Interviewer: An arginine in a target loop, met by both antibody chains, stands out at this site. The target is the reductase component of p-hydroxyphenylacetate 3-hydroxylase from Pseudomonadota.

Target sequence: MFEPSPERFRAALGRFATGVTIVTARAADGAPVGLTANSFNSVSLEPPLVLWSLALRSRALPVFESAAHYAIHVLGVTQQALAQRFASRQADRWAGVAWTPNADGVPLLPDCAAVFECRSRSRYVEGDHVILVAEVLRCRHDGTASPLLYHGGRFYTEHPL

Starting antibody Fv: VH: QVQLVESGAEVKKPGSSVKVSCKASGGSTSFYIDSWVRQAPGRGLEWMGRFIKFGDKANYAQNFPGRVTITADKSTSTVYMELRSLTSDDTAVYYCARDEFGIDLGVWGQGTMVTVSS VL: AIRMTQSPSTLSASVGDRVTITCRASQTIFEYLAWYQQKPGKAPKLLIYDADELQSGVPSRFSGSGSGTEFTLTISSLQPDDFATYYCQQDLSGLLLTFGQGTRLEIK

Co-folded model of the target and the binder:
């Protein structure tokens, strides 16, 4: 057993396969904001709660500190390019991206495997991240979509056993 | 653009404490991370700790064990750094510096000279 | 704690020179490195963050490069205003920061 250096810890974390999400919100000036995250997890059925975590150094953090609502999009296998776009340092991530606002003004991305429309509920600063807990106000899924998966720094999709 | 204004210079005796303030005007009020960095005369920069508004948490450098407390008063947009059990080695300029957007320390106060002498 | 070591400690150069300052971390910090400029009696000024991103308002003659443990700050054509002390700083976790000891850039 070894000390968790940053490299060793990241390598160990990478053995845990995850889905891929894009989280979206509106900035105070009305601009759409979005970022790719693989920290999504369920929390509770009653009430319906989910969580995700965001690095304290993220430029999106000020938006999510003040946002009352946001949406979490579970990506399908055909959306790898979108995942890479919202993970990049690209200056205009939204150029050419289709979206529509929901009832709370939150950008919704089309063709996702699932969408969770959220109200911010609670947050917990832990180490170099904040854990963001949300109440799910509305959700939907597409049972025909194969998921986009992330494992060992690479993208995959499912194969039934 | 945010501006950080620190409290005035102080002269302190060994064994006492000092509390320096850093008042922000302009800039974001919803998100900021404020660090305290000191610089002894002729020496380099030494990070002391930071306050994270999001979650109301402070983190401290290990080379000041139990001697530093960083707090905030959100109603006045002011962050405080208290350094206890002063010695002459604590004579330095104390800076506050802000990270508003995850771009490291982009805004700095003017610095507060603290002189510790008997 | 992550130790940051700069070299050289002092650098003499003339206006128009290309200068390079290096910074080495005691462990990988990936790309989470910033560079600061400080003139006597003044607060430091952020030049570069995330190893190679130029802060707004900083002249384009400044550039940064590197990742992992080895980083460089380059000034492509030295100007009179550039004579100062330069510090690197790691921000791997966003919680615990460490500065290099500084590099003083002097006029030759």

Designer: That is target Arg57, which light-chain Tyr32 and Leu92 hydrogen-bond to. Numbering runs sequentially along each chain. All structures and binding effects here are computed and have yet to face an experiment.

Interviewer: What happens to binding with heavy-chain Gly55→Ser and light-chain Phe30→Tyr?

Designer: It is predicted to weaken. Gly55, in CDR-H2, grazes target Val125, while Phe30, in CDR-L1, rests against target Pro6 and Arg10. The candidate has no reliable pose, so the cause is unclear, and the start remains the working design.

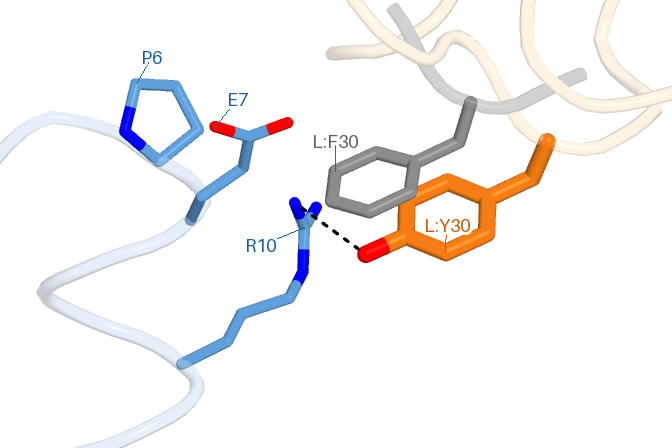
Light-chain Phe30→Tyr near target Pro6, Glu7 and Arg10, with the old side chain gray, the new one orange and target residues blue. Here and below, any dashes link polar atoms that lie close in one sampled model; the text follows the consensus of the predictions, so the two can differ.

Interviewer: Would light-chain Tyr32→His with Leu95→Asn bind less well than the working design?

Designer: Yes, less well, by prediction. Tyr32 lies along target Arg57, and Leu95, in CDR-L3, covers target Gly127 and Asp128. Smaller, more polar replacements may give up useful packing, but without a dependable pose I can't blame either swap. Both are dropped.

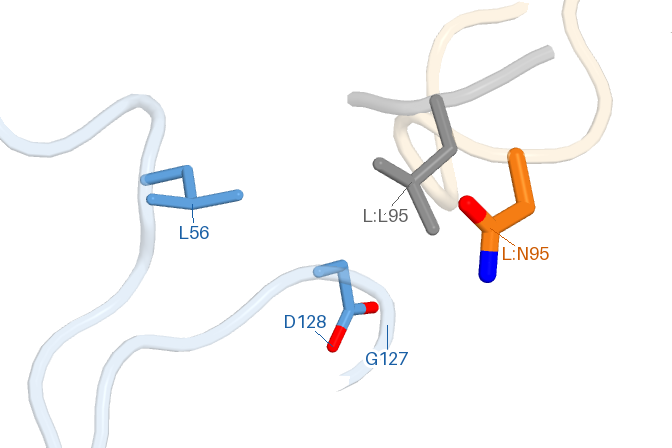
Light-chain Leu95→Asn beside target Leu56, Gly127 and Asp128.

Interviewer: Which way does binding move with heavy-chain Phe31→Tyr?

Designer: Neither way, in the model. This CDR-H1 ring stays against target Leu61 and Pro62 and adds a hydrogen bond to the backbone of target Leu56. Heavy-chain Phe101 also reaches Pro62, but light-chain Tyr32 loses its bond to Arg57, and light-chain Tyr49 leaves target Arg59. Gains and losses may cancel, and the working design stands.

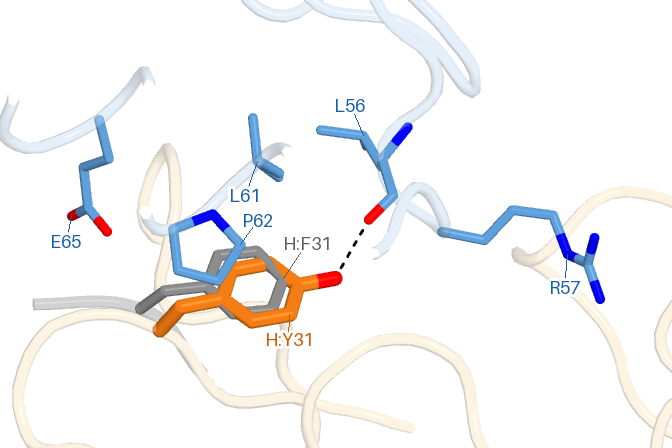
Heavy-chain Phe31→Tyr with target Leu56, Arg57, Leu61, Pro62 and Glu65.

Interviewer: Does combining heavy-chain Phe31→Tyr and Phe101→Pro with light-chain Gly94→Gln make the binder less effective?

Designer: No, it is predicted to be more effective, and all three swaps enter the working design. Tyr31 keeps to target Leu61 and Pro62. In CDR-H3, Phe101 only brushes target Ser58 and Arg59, whereas proline settles against Pro62 and may stiffen the loop. Gln94 reaches target Leu56, where glycine has no steady contact. The light-chain Asp91 backbone gains a hydrogen bond to Arg57, though the same Tyr32 and Tyr49 contacts disappear. Since Tyr31 alone is neutral, the other swaps probably matter, but I can't separate them.

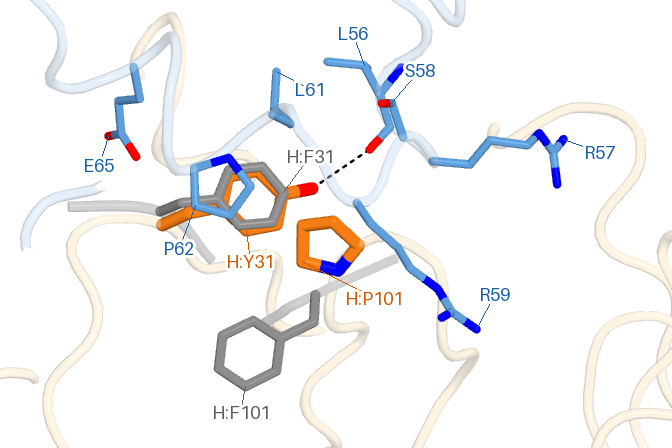
Heavy-chain Phe31→Tyr and Phe101→Pro around target Arg57, Arg59, Leu61 and Pro62.

Interviewer: What does light-chain Asp91→Gly do to binding?

Designer: Very little, the prediction says. This CDR-L3 position hydrogen-bonds to target Arg57 through its backbone, which glycine can also do. Light-chain Gln94 slips off target Leu56 at no evident cost. Asp91 stays.

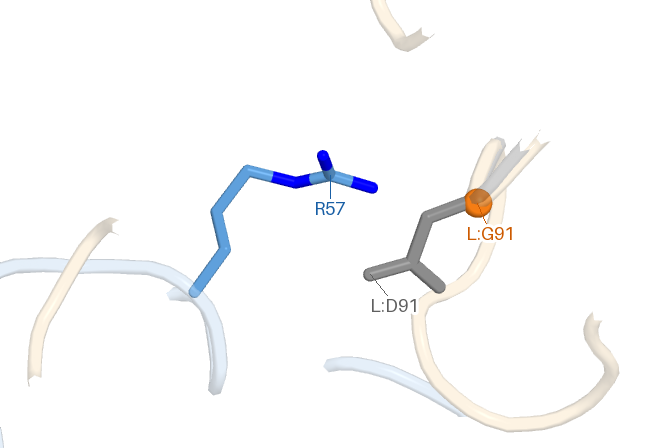
Light-chain Asp91→Gly next to target Arg57.

Interviewer: Would light-chain Glu53→Gly bind less well?

Designer: No, about as well in the model. Glu53, in CDR-L2, forms a salt bridge with target Arg89, which glycine hardly reaches. A hydrogen bond from light-chain Tyr49 to target Arg59 also goes. Perhaps neighboring light-chain Asp52, which also pairs with Arg89, makes the glutamate dispensable. The working design is unchanged.

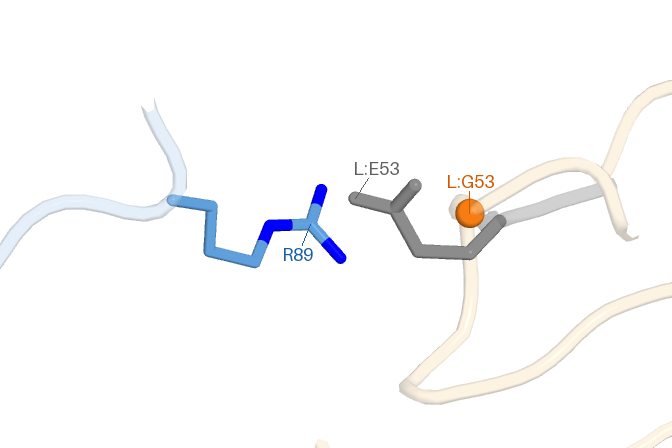
Light-chain Glu53→Gly beside target Arg89.

Interviewer: In which direction do heavy-chain Ser30→Lys and Phe54→Leu take binding?

Designer: Upward: predicted binding improves, and both are carried forward. Ser30 scarcely meets target Glu65, but the longer, positive lysine forms a salt bridge with it. Heavy-chain Tyr31 now hydrogen-bonds to Glu65 too. Phe54 spreads over target Leu61, Glu65, Arg123, Val130 and Leu132, while leucine fits against Leu61, Glu65 and Val125. The charge pairing is a plausible reason, though neither swap appears alone.

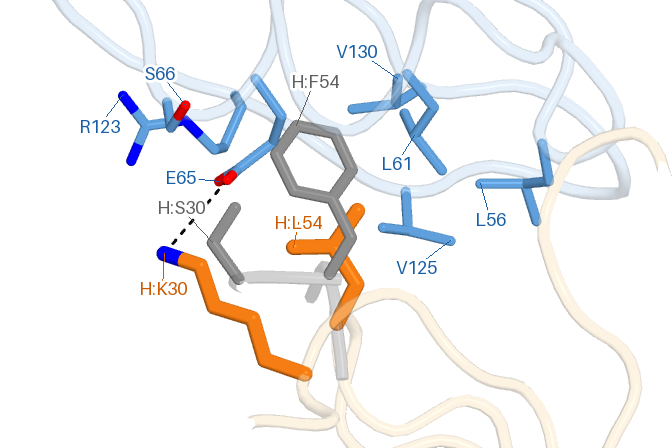
Heavy-chain Phe54→Leu and Ser30→Lys near target Leu61, Glu65, Arg123, Val125 and Val130.

Interviewer: Do heavy-chain Pro101→Gly and Gly102→Ser, with light-chain Leu95→Ile, render it less effective?

Designer: Yes, far less effective by prediction, so none is kept. In the working design, Pro101 touches target Leu61 and Pro62, Gly102 makes a backbone-to-backbone hydrogen bond with target Arg57, and Leu95 lies over target Gly127 and Asp128. No trustworthy pose emerges. Moving the glycine and removing the proline might reshape CDR-H3, but the isoleucine could also contribute.

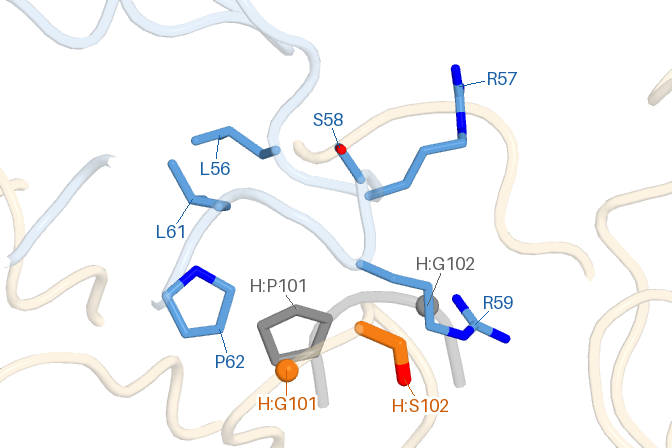
Heavy-chain Pro101→Gly and Gly102→Ser by target Arg57, Arg59, Leu61 and Pro62.

Interviewer: What happens if we go with heavy-chain Leu54→Tyr and Pro101→Ala?

Designer: Predicted binding gets much weaker, and both are set aside. Leu54 and Pro101 each touch target Leu61, so the swaps disturb the same hydrophobic patch. The model can't place this candidate convincingly. Ring size alone is a doubtful explanation, since the start accommodates phenylalanine at 54. The added hydroxyl or the missing proline might be responsible.

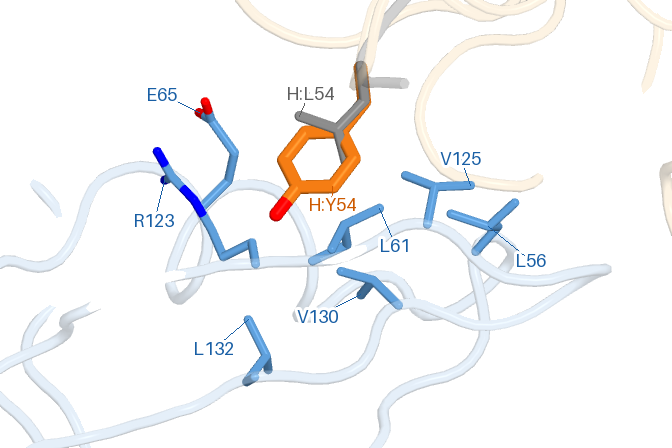
Heavy-chain Leu54→Tyr among target Leu61, Glu65, Arg123, Val125, Val130 and Leu132.

Interviewer: Would heavy-chain Ile52→Tyr with light-chain Tyr32→Glu bind less well?

Designer: No, about as well, though the predicted pose shifts. Tyr52 keeps isoleucine's contact with target Leu56 and extends to target Asp128. Light-chain position 32 leaves target Arg57 for a salt bridge with target Arg89. Arg57 now meets heavy-chain Ile33 and pairs with heavy-chain Asp99, but sits near the like charge of heavy-chain Arg50.

Meanwhile, heavy-chain Lys57 loses its hydrogen bond to the target Val125 backbone, heavy-chain Pro101 leaves target Pro62, and light-chain Thr28 leaves target Glu7. It looks like an even trade, and the working design stays.

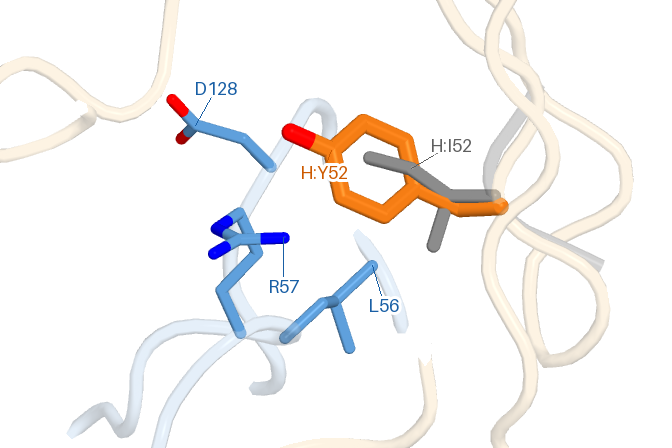
Heavy-chain Ile52→Tyr with target Leu56, Arg57 and Asp128, the old binder overlaid on the new pose.

Interviewer: Which way does heavy-chain Ile52→Phe move binding?

Designer: Downward in the prediction, so Ile52 remains. The ring still touches target Leu56, but heavy-chain Lys57 again loses its bond to target Val125. A ring here may nudge CDR-H2 out of place. The tyrosine candidate suffers that loss too, but has a second swap and new contacts that may compensate.

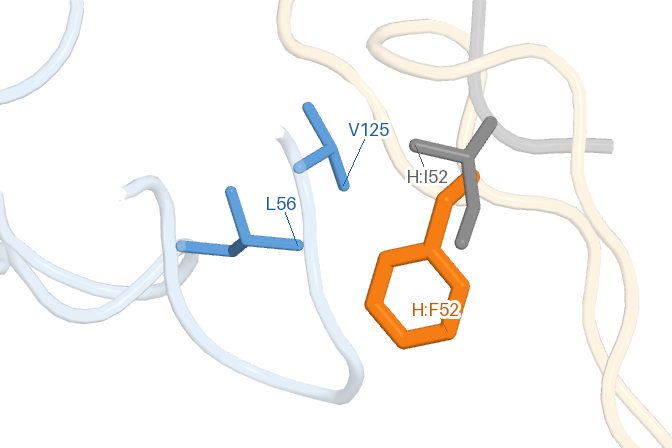
Heavy-chain Ile52→Phe near target Leu56 and Val125.

Interviewer: Does heavy-chain Gly102→Tyr with light-chain Asp91→Pro make it less effective?

Designer: Yes, predicted binding falls sharply, and neither is kept. Both original residues hydrogen-bond to target Arg57 through their backbones, and in this working design Asp91 also forms a salt bridge with it. There is no credible new pose to inspect. Tyrosine could crowd the target loop, or proline could distort CDR-L3. Losing the charge is a less convincing cause, given the earlier tolerance of glycine at 91.

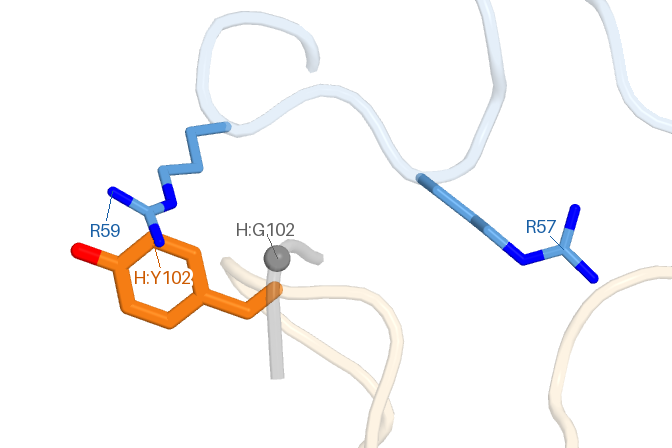
Heavy-chain Gly102→Tyr beside target Arg57 and Arg59.

Interviewer: What happens with heavy-chain Leu54→His plus light-chain Thr28→Met and Asp91→Tyr?

Designer: Binding is expected to get far weaker, so the working design holds. The swaps alter Leu54's packing against target Leu61, Glu65 and Val125, Thr28's contact with target Glu7, and Asp91's hold on target Arg57. A polar histidine may suit that largely hydrophobic patch poorly, and tyrosine may be too bulky at 91. With the pose unresolved, these remain guesses.

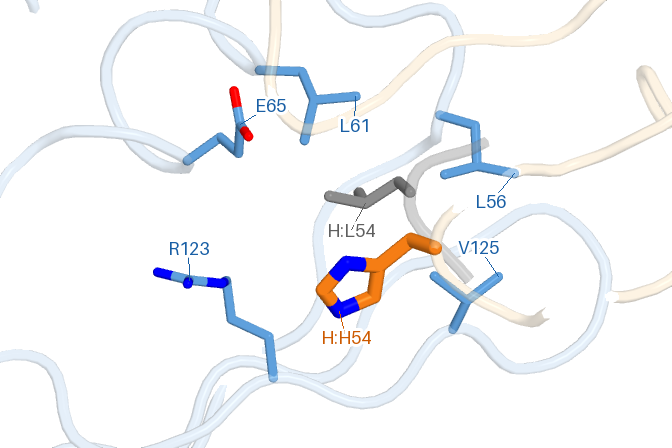
Heavy-chain Leu54→His with target Leu56, Leu61, Glu65, Arg123 and Val125.

Interviewer: Would light-chain Phe30→Asp bind less well?

Designer: No, it is predicted to bind better, and it joins the working design. Phenylalanine merely leans against target Arg10, whereas aspartate forms a salt bridge with it. Light-chain Gln27 also gains a hydrogen bond to the target Glu7 backbone. This swap comes alone, so the credit is its own, probably through matching the arginine's charge.

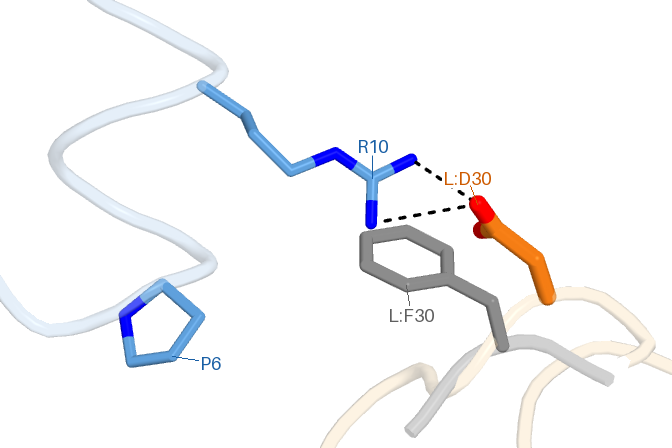
Light-chain Phe30→Asp near target Pro6 and Arg10.

Interviewer: Which design comes out best overall?

Designer: That one. It carries heavy-chain Ser30→Lys, Phe31→Tyr, Phe54→Leu and Phe101→Pro, plus light-chain Phe30→Asp and Gly94→Gln. It is predicted to bind far better than the start, with moderate confidence in the interface.

Final sequence: VH: QVQLVESGAEVKKPGSSVKVSCKASGGSTKYYIDSWVRQAPGRGLEWMGRFIKLGDKANYAQNFPGRVTITADKSTSTVYMELRSLTSDDTAVYYCARDEPGIDLGVWGQGTMVTVSS VL: AIRMTQSPSTLSASVGDRVTITCRASQTIDEYLAWYQQKPGKAPKLLIYDADELQSGVPSRFSGSGSGTEFTLTISSLQPDDFATYYCQQDLSQLLLTFGQGTRLEIK

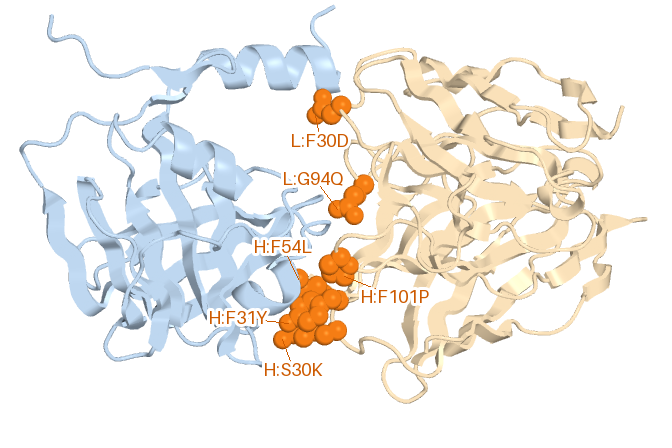
The whole final complex, with the target pale blue, the binder pale orange and side chains that differ from the start as orange spheres.

Interviewer: So what does this target want from a binder?

Designer: The predictions favor backbone hydrogen bonds to target Arg57, from heavy-chain Gly102 and light-chain positions 91, 92 and 94. Around that center, they favor opposite charges: light-chain Asp30 for target Arg10 and, less cleanly isolated, heavy-chain Lys30 for target Glu65. Acidic residues also face target Arg89, though light-chain Glu53 looks dispensable.

For the target's Leu56, Leu61, Pro62 and Val125, they favor nonpolar packing from heavy-chain Ile52, Leu54, Pro101 and the Tyr31 ring, with heavy-chain Lys57 bonded to the Val125 backbone.

They argue against phenylalanine at heavy-chain 52. More tentatively, since these swaps come in groups, they discourage replacing heavy-chain Pro101, Gly102 or light-chain Leu95, putting polar rings at heavy-chain 54, or placing proline or tyrosine at light-chain 91.